# Mutating a minibinder against a bacterial VOC family protein

The target is a bacterial VOC family protein.

Target sequence: MEIRGLCPLLGVFDMPRSVRFYCDNLGFEIHQRSATYAVEDGVELFHWAWLRRDDAELMLNTAYDEGQRPDLENLMRVAAHQDTTLYLACPDVDGAYEELKAKGVSCEPPQTAWYGMRQLSMRDPDGFGVVLQWRAE

Starting binder sequence: GRQVVIAQLEPGEPRVLLILSSDDDPDVYVWVVDVPGADPDAEDDEIEYLNPKKYRVDKDGKQEEVEATEEELEEALEIIREEIMEELRRLR

Computed backbone of the complex, before any changes:
Amino acid sequence: MEIRGLCPLLGVFDMPRSVRFYCDNLGFEIHQRSATYAVEDGVELFHWAWLRRDDAELMLNTAYDEGQRPDLENLMRVAAHQDTTLYLACPDVDGAYEELKAKGVSCEPPQTAWYGMRQLSMRDPDGFGVVLQWRAE
Amino acid sequence: GRQVVIAQLEPGEPRVLLILSSDDDPDVYVWVVDVPGADPDAEDDEIEYLNPKKYRVDKDGKQEEVEATEEELEEALEIIREEIMEELRRLR
């Protein structure tokens, strides 16, 4: 059996918000997405996106019932997302920290884990963990 | 028990959830507070706690905003402040 990659699908409350986090902050690009179903304040709304940067991939899907996004996100779902963390291979973790700090992204300063990985940790808009890491030496 | 959850909505705009539960109550209570400007360099008096809202989540997952007393608000913000300051101390 050969497996040649991983592409998680994250359930998100607000697609534009998540796209800004992964694309504007983390430099992913939309490779494919679903059709626009509405435009609000000049922003196209769609339910699904496939994001890529270099070898990294993820998908976003709106996580609510058909029809309309509710006014209030599911708070217990946001809390539960803390059990899921994406680890992204990033050769220059300290440089990434300076770049994200300049953008105003809240993230912990890089730390070296006991198992030899330099790590930069943050949370996405829906509470999913995101860690940029590389071998410390 | 209690649990504090952080989510980053936009750069410099973390949102904090304080989840409160009890064995004696089937409902779960969640405070949602915006904490703009919380960063590793912020002093305790520079951090604002904005738009606090309290929600009740029943055992079926239905959630609704509920009113809170001034005492309940003060207690919730104190817990959140302690957790935010603990996080900022780790980052410095």
């Amino acid at each position: 059996m050969e497996i040649r990659g991983l592409c998680p699908l994250l359930g998100v409350f607000d697609m534009p918000r998540s796209v800004r986090f992964y694309c504007d902050n983390l430099g992913f690009e939309i490779h494919q997405r679903s059709a626009t179903y509405a435009v609000e304040d000049g922003v196209e709304l769609f339910h699904w996106a496939w994001l890529r940067r270099d070898d990294a991939e993820l998908m976003l899907n709106t996580a609510y019932d058909e029809g309309q996004r509710p006014d209030l996100e599911n708070l217990m779902r946001v809390a539960a997302h803390q059990d899921t963390t994406l680890y992204l291979a990033c050769p220059d973790v300290d440089g990434a920290y300076e770049e994200l700090k300049a953008k105003g992204v809240s993230c912990e300063p890089p730390q070296t884990a006991w198992y030899g990985m330099r790590q930069l940790s943050m949370r996405d808009p829906d509470g999913f963990g995101v860690v940029l890491q590389w071998r410390a030496e | 028990g209690r649990q504090v959850v952080i989510a980053q909505l936009e750069p410099g705009e973390p949102r904090v959830l304080l989840i409160l539960s009890s064995d004696d109550d089937p409902d779960v209570y969640v405070w949602v507070v915006d904490v703009p400007g919380a960063d590793p360099d912020a002093e305790d008096d520079e951090i604002e706690y904005l738009n606090p809202k309290k929600y009740r989540v029943d055992k079926d997952g239905k959630q609704e905003e509920v009113e809170a007393t001034e005492e309940e608000l003060e207690e919730a913000l104190e817990i959140i402040r302690e957790e935010i300051m603990e996080e900022l101390r780790r980052l410095r």

Every structure here is modeled, and every verdict on binding is a prediction from the scored interface, not a measurement.

## Trial 1: D41N/Y55W

The starting design is our template, the best binder so far. Its loop residue D41 only grazes target K101, while Y55, on strand 4, rests against target L72 and L75. With both mutated, predicted affinity decreases sharply, and the template stays.

The model cannot place this variant reliably, so there are no new contacts to read. Tryptophan may be too bulky beside the two leucines, but its effect is mixed with that of D41N.

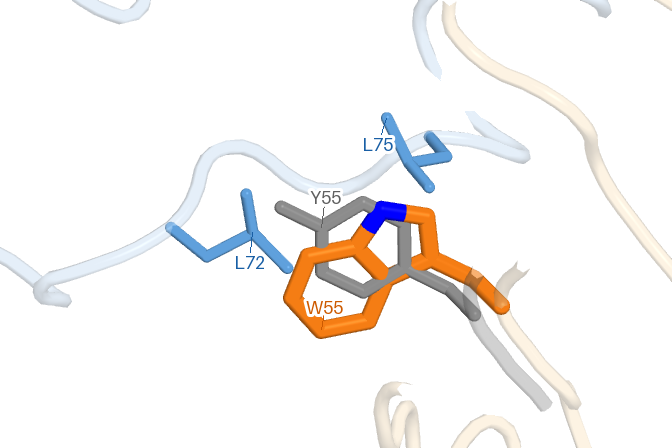
Y55W beside target L72 and L75, with the old side chain gray, the new one orange and target residues blue. Each close-up shows one of several predicted models, with close polar atoms joined by dashes; some don't hold up in repeat predictions, and the text doesn't count them.

## Trial 2: I6D/Q8R

Both positions lie on binder strand 1. I6 brushes target Q82, R123 and G127; Q8 lies against target S106, hydrogen-bonds to its backbone, and shares a main-chain hydrogen bond with target D124. The pair comes out behind in the prediction and is dropped.

R8 keeps the S106 contacts but loses the D124 bond, and D6 only skims R123. Binder V28 and V57 gain contact with target M76. The lost bond could be the cost, as could aspartate's poor fit to a strand.

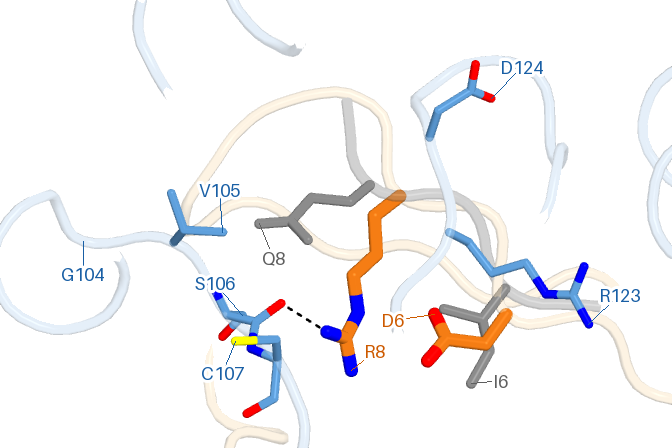
Q8R and I6D with target G104, V105, S106, C107, R123 and D124.

## Trial 3: Y55K/V57Q

These mutations make binder strand 4 more polar, where Y55 covers target L72 and L75 and V57 just reaches target M76. By the score, the variant is far inferior to the template.

No dependable binding mode emerges. All three target side chains are hydrophobic, so lysine and glutamine are probably poor partners for them.

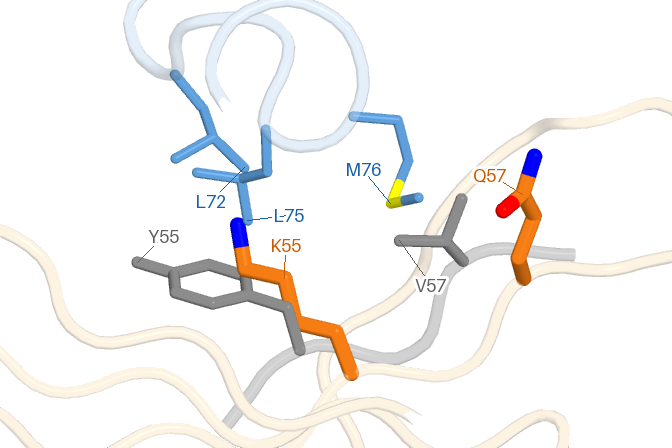
Y55K and V57Q overlaid on the template's pose, with target L72, L75 and M76.

## Trial 4: V5T/L9Y/Q63T/R90S

On binder strand 1, V5 meets target A79 and Q82, and L9 meets target R17 and P125. Q63, on strand 5, lies along target L72, N74 and L75 and hydrogen-bonds to the backbone of E73 and L75. R90, on the binder's helix, has no regular partner. The variant comes out far behind in the prediction.

Its position on the target is unresolved. Threonine is probably too short to reproduce the bonds of Q63, though any of the four mutations could contribute.

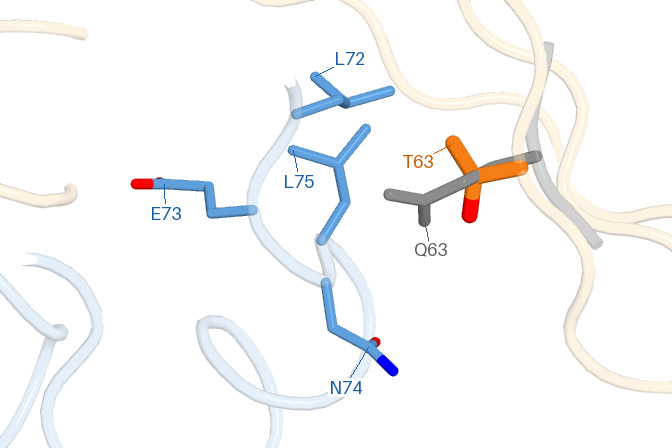
Q63T overlaid on the template's pose, with target L72, E73, N74 and L75.

## Trial 5: A38Y

A38 sits in a binder loop, in glancing contact with target S106. With tyrosine there, predicted affinity is essentially unchanged, and the template is retained.

Y38 also only grazes S106, which suggests that the ring finds little to bury against. Elsewhere, binder V28 and V57 settle onto target M76 while binder L9 leaves target R17 and P125, perhaps an even trade.

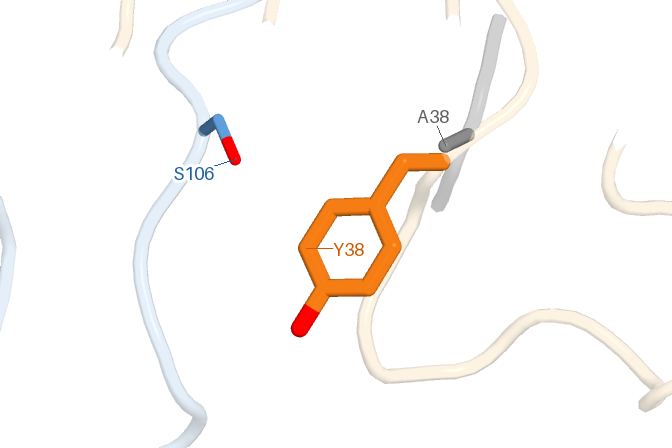
A38Y near target S106.

## Trial 6: V57K

Binder V57, on strand 4 at the fringe of target M76, is now mutated alone. Predicted affinity decreases steeply.

The model finds no convincing complex. Despite its light contact, the position is sensitive, plausibly because lysine brings a charge against a hydrophobic surface. The variant carrying polar V57Q fits that reading.

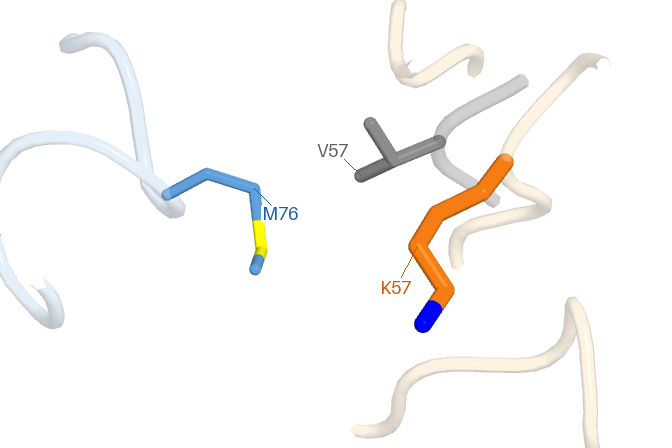
V57K overlaid on the template's pose, with target M76.

## Trial 7: G12A/I19V/V32F/Q63N

G12, in a binder loop, shares a main-chain hydrogen bond with target G104. On the binder's sheet, I19 lightly touches target M76 and A79, V32 rests on target L75, and Q63 bonds to the target backbone at E73 and L75. The prediction places this variant far behind the template.

The modeled complex is too uncertain to show new contacts. Alanine may strain a turn that suits glycine, phenylalanine may crowd L75, and asparagine may fall short of the bonds glutamine makes, but none is tested alone.

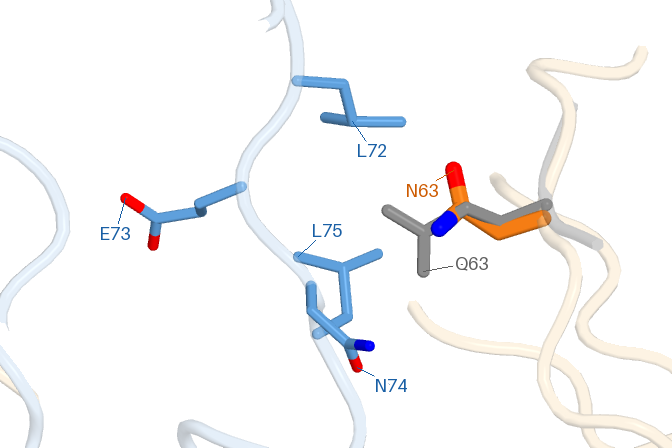
Q63N overlaid on the template's pose, with target L72, E73, N74 and L75.

## Trial 8: A7R

A7, on binder strand 1, makes only marginal contact with target R123, D124, P125 and G127. The arginine variant comes out ahead in the prediction and becomes the template.

R7 forms a salt bridge with target E73, lies against V78 and P125, and hydrogen-bonds to the P125 backbone. Its long aliphatic stem and charged tip seem to suit this mixed surface, despite the nearby positive charge of target R17. Binder Q8 moves its main-chain bond from target D124 to R123. Binder I19 and V28 pick up target A79 and M76, respectively, while binder V5 releases target Q82.

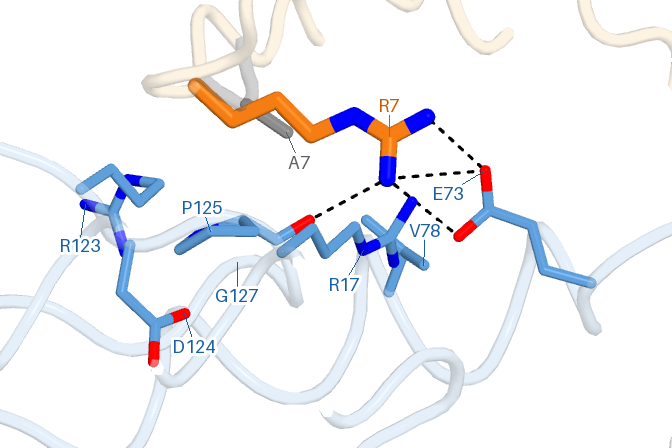
A7R among target R17, E73, V78, R123, D124, P125 and G127.

## Trial 9: K54R/I84F

Neither K54, on binder strand 4, nor I84, on the helix, consistently touches the target. The double mutant is inferior by the score to the A7R template.

The new side chains find no partners either, so the contacts do not explain the result.

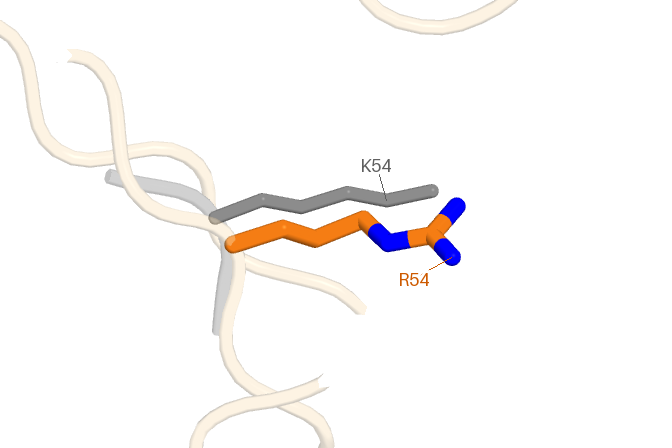
K54R, with no target residue close enough to draw.

## Trial 10: Q3Y/L9Y/A38S/E87Y

Binder Q3 hydrogen-bonds to target Q82, L9 rests on target R17 and P125, and A38 skims target S106. On the binder's helix, E87 presses against the like-charged target E108. Together these mutations leave the design far behind in the prediction.

The binder shifts. Y3 and S38 have no lasting contacts, Y9 moves to target S106 and C107, and Y87 lies against E108 and hydrogen-bonds to it. Binder R7 loses its salt bridge to target E73, which binder R15 takes up at the price of approaching target R17. Disturbing strand 1 may outweigh any relief of repulsion at position 87.

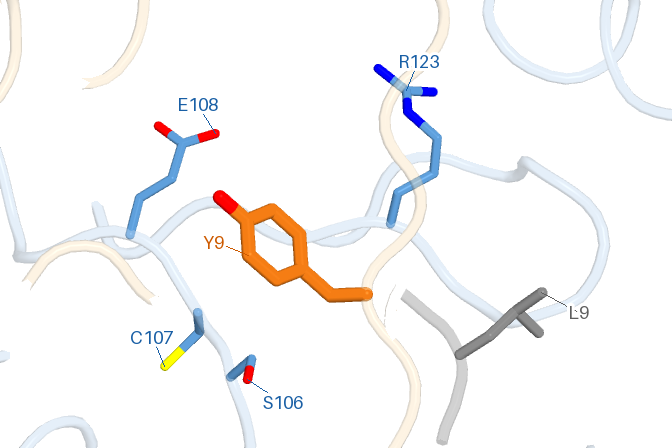
L9Y with target S106, C107, E108 and R123, the old binder overlaid on the new pose.

## Trial 11: L17Q/A38V/Q63E/E87L

L17, on binder strand 2, contacts target L75 and V78, and binder Q63 grips the target backbone at E73 and L75. Binder A38 and E87 border target S106 and E108, respectively. There is a large decrease in predicted affinity.

No trustworthy pose is available. Among the possible causes, Q17 puts a polar group on a hydrophobic patch, and the E63 side chain cannot donate a hydrogen bond as glutamine does.

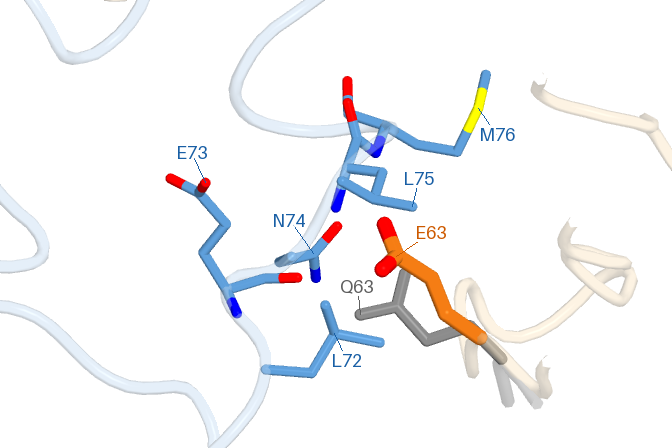
Q63E overlaid on the template's pose, with target L72, E73, N74, L75 and M76.

## Trial 12: R92Q

R92, the binder's C-terminal residue, has no persistent contact with the target. Glutamine here comes out behind in the prediction and is not kept.

Q92 is equally unengaged. Binder V5 regains target Q82, and binder Q8 trades packing against target F21 for S106, but these distant changes offer no clear explanation.

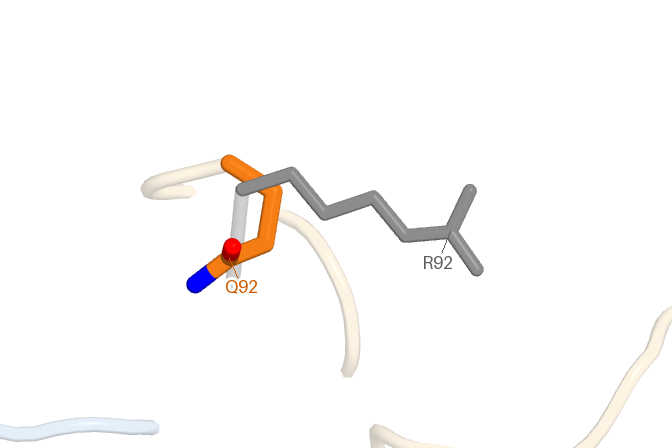
R92Q, with no target residue near enough to show.

## Trial 13: D39T

D39 lies in a binder loop, without a stable partner on the target. By the score, the threonine variant is inferior to the template.

T39 makes no regular contact either. Binder Q3 loses its hydrogen bond to target Q82, while binder V5 gains contact with Q82 and binder Q8 with target V105 and S106. Why the balance is unfavorable is unclear.

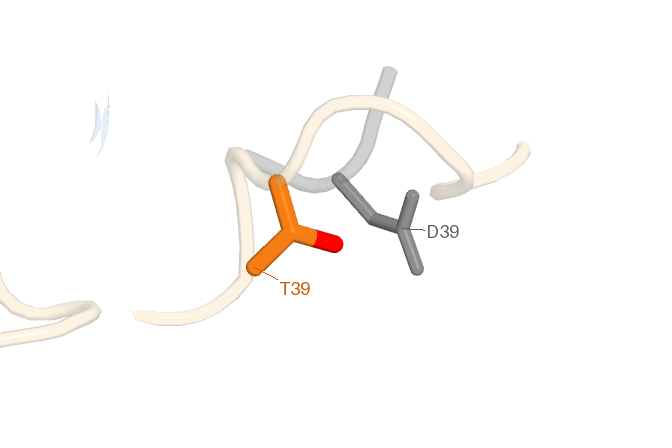
D39T, with no target residue within drawing range.

## Trial 14: I6Q

In the template, I6 on strand 1 does little more than brush target R123. This single mutation decreases predicted affinity greatly.

The pose moves, leaving Q6 loosely beside target V78, A79 and Q82. Binder Q3 loses its bond to Q82, and binder Q8 loses both its contact with target F21 and its main-chain bond to R123. Isoleucine may help hold the strand in place, since the variant carrying I6D also loses a main-chain bond at position 8.

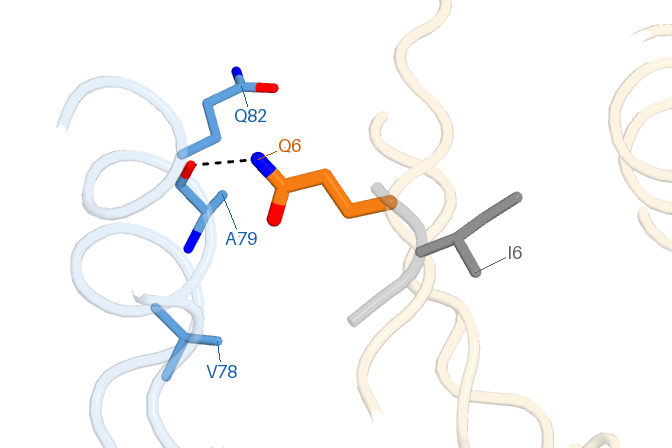
I6Q with target V78, A79 and Q82, the old binder overlaid on the new pose.

## Trial 15: V5I/Q8T/L17Y/Y55L

Binder V5 lightly touches target A79 and R123. Binder Q8 lies against target F21 and R123 and bonds to the backbone of S106 and R123. Binder L17 and Y55 share target L75, also reaching V78 and L72, respectively. The combination is far inferior by the score.

The model settles on no clear arrangement. Threonine may lack the reach of Q8, and the altered shapes around L75 may fit badly, but these effects cannot be separated.

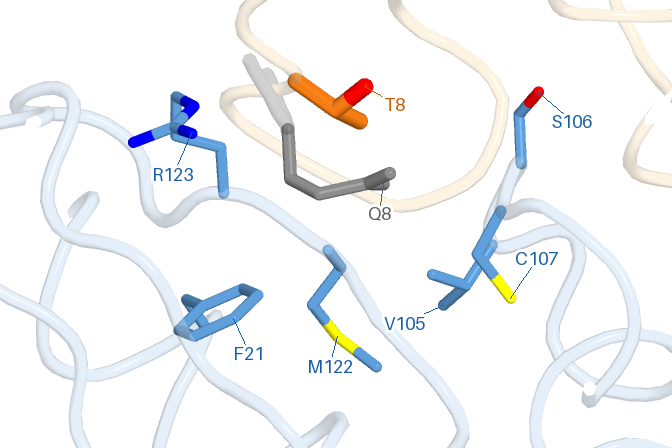
Q8T overlaid on the template's pose, with target F21, V105, S106, C107, M122 and R123.

## Trial 16: R15K/L17F/R90F/L91F

On binder strand 2, R15 grazes target S106 and L17 covers target L75 and V78. On the helix, R90 forms a salt bridge with target E108, and L91 rests on target E108 and P109. The prediction puts this variant far behind the template.

Its placement is too uncertain to interpret. F90 cannot keep the salt bridge, and rings at 17 and 91 might crowd sites that accommodate leucine.

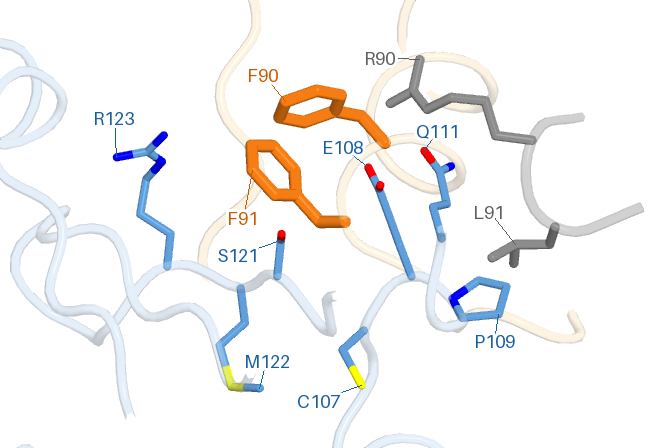
L91F and R90F overlaid on the template's pose, with target C107, E108, P109, Q111, S121, M122 and R123.

## Trial 17: P14Y/R92Q

Neither P14, on binder strand 2, nor the terminal R92 holds a contact with the target. Predicted affinity increases, and both mutations enter the template.

Y14 lays its ring against target S106 and hydrogen-bonds to it, whereas Q92 only skims target Y97, K101 and P109. Binder Q8 and P11 gain packing against target S106 and G104, respectively, and binder E10 gains a salt bridge with target R17. Binder R7 is no longer close to that arginine, although the contacts of binder Q3 with target Q82 and of Q8 with target F21 are lost. Since R92Q alone is inferior by the score on the same template, Y14 is the likely source of the gain.

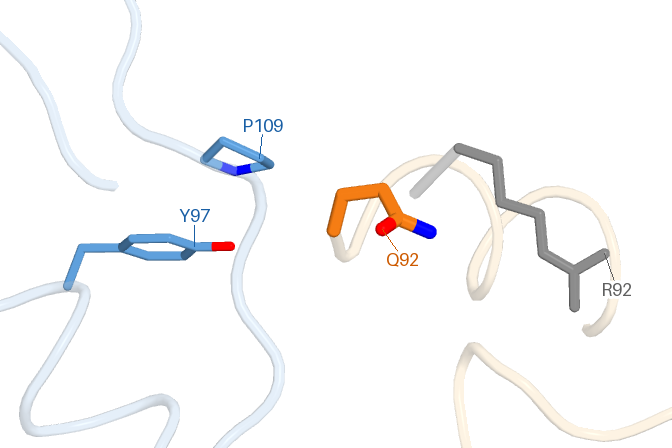
R92Q with target Y97 and P109, the old binder overlaid on the new pose.

## Trial 18: D39T/N51P/I84F/E87Y

D39 and N51 sit in binder loops, I84 and E87 on the helix, and none steadily engages the target in the current template. The variant is superior by the score, so all four mutations are carried forward.

Only Y87 reaches the target, lightly, at S106, and binder Q8 adds a hydrogen bond to the backbone of target G104. That explains little. D39T, I84F and E87Y each appear in earlier variants that come out behind in the prediction. Proline might stiffen its loop, but N51P is never tested alone, so no single mutation earns the credit.

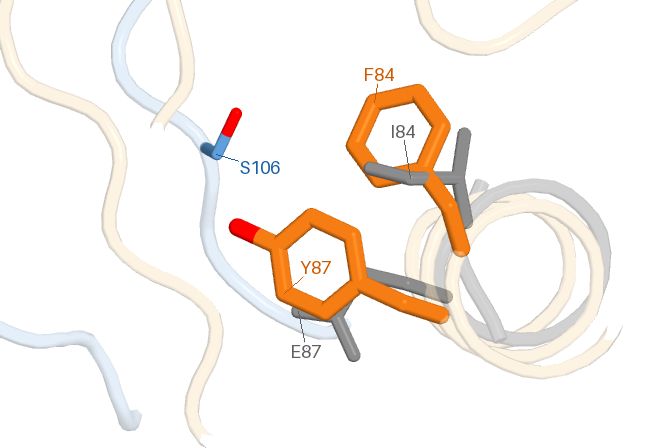
E87Y and I84F, with target S106.

## The resulting design

The best design carries A7R/P14Y/D39T/N51P/I84F/E87Y/R92Q. It comes out far ahead of the start in the prediction, and its interface is modeled with confidence.

Final binder sequence: GRQVVIRQLEPGEYRVLLILSSDDDPDVYVWVVDVPGATPDAEDDEIEYLPPKKYRVDKDGKQEEVEATEEELEEALEIIREEFMEYLRRLQ

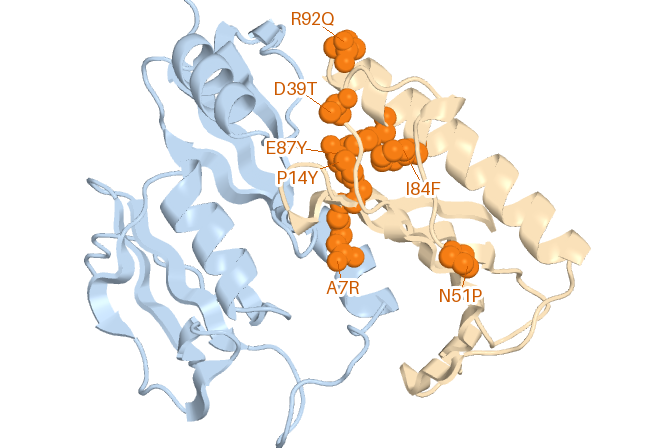
The whole final complex, with the target pale blue, the binder pale orange and side chains that differ from the start as orange spheres.

## What this target wants from a binder

The predictions favor a hydrophobic sheet face over target L72, L75 and M76. Binder L17, V30, V32 and Y55 surround L75, while binder I19, V28 and V57 meet M76. Beside them, glutamine at binder position 63 bonds to the target backbone at E73 and L75.

Along strand 1 and the turn into strand 2, the favored binder offers polar side chains with reach. R7 and R15 pair with target E73, and E10 with target R17 and R20. Q8 bonds to target G104 and S106, and Y14 also engages S106. From the helix, R90 supplies a positive charge for target E108, with L91 lying along target S106 to E108.

The clearest things to avoid are lysine at binder position 57 and glutamine at 6, each of which greatly decreases predicted affinity although the original residue hardly touches the target. Every variant altering binder L9, L17, Y55 or Q63 also falls far behind in the prediction, always alongside other mutations, so the predictions favor keeping those side chains without showing that each is essential.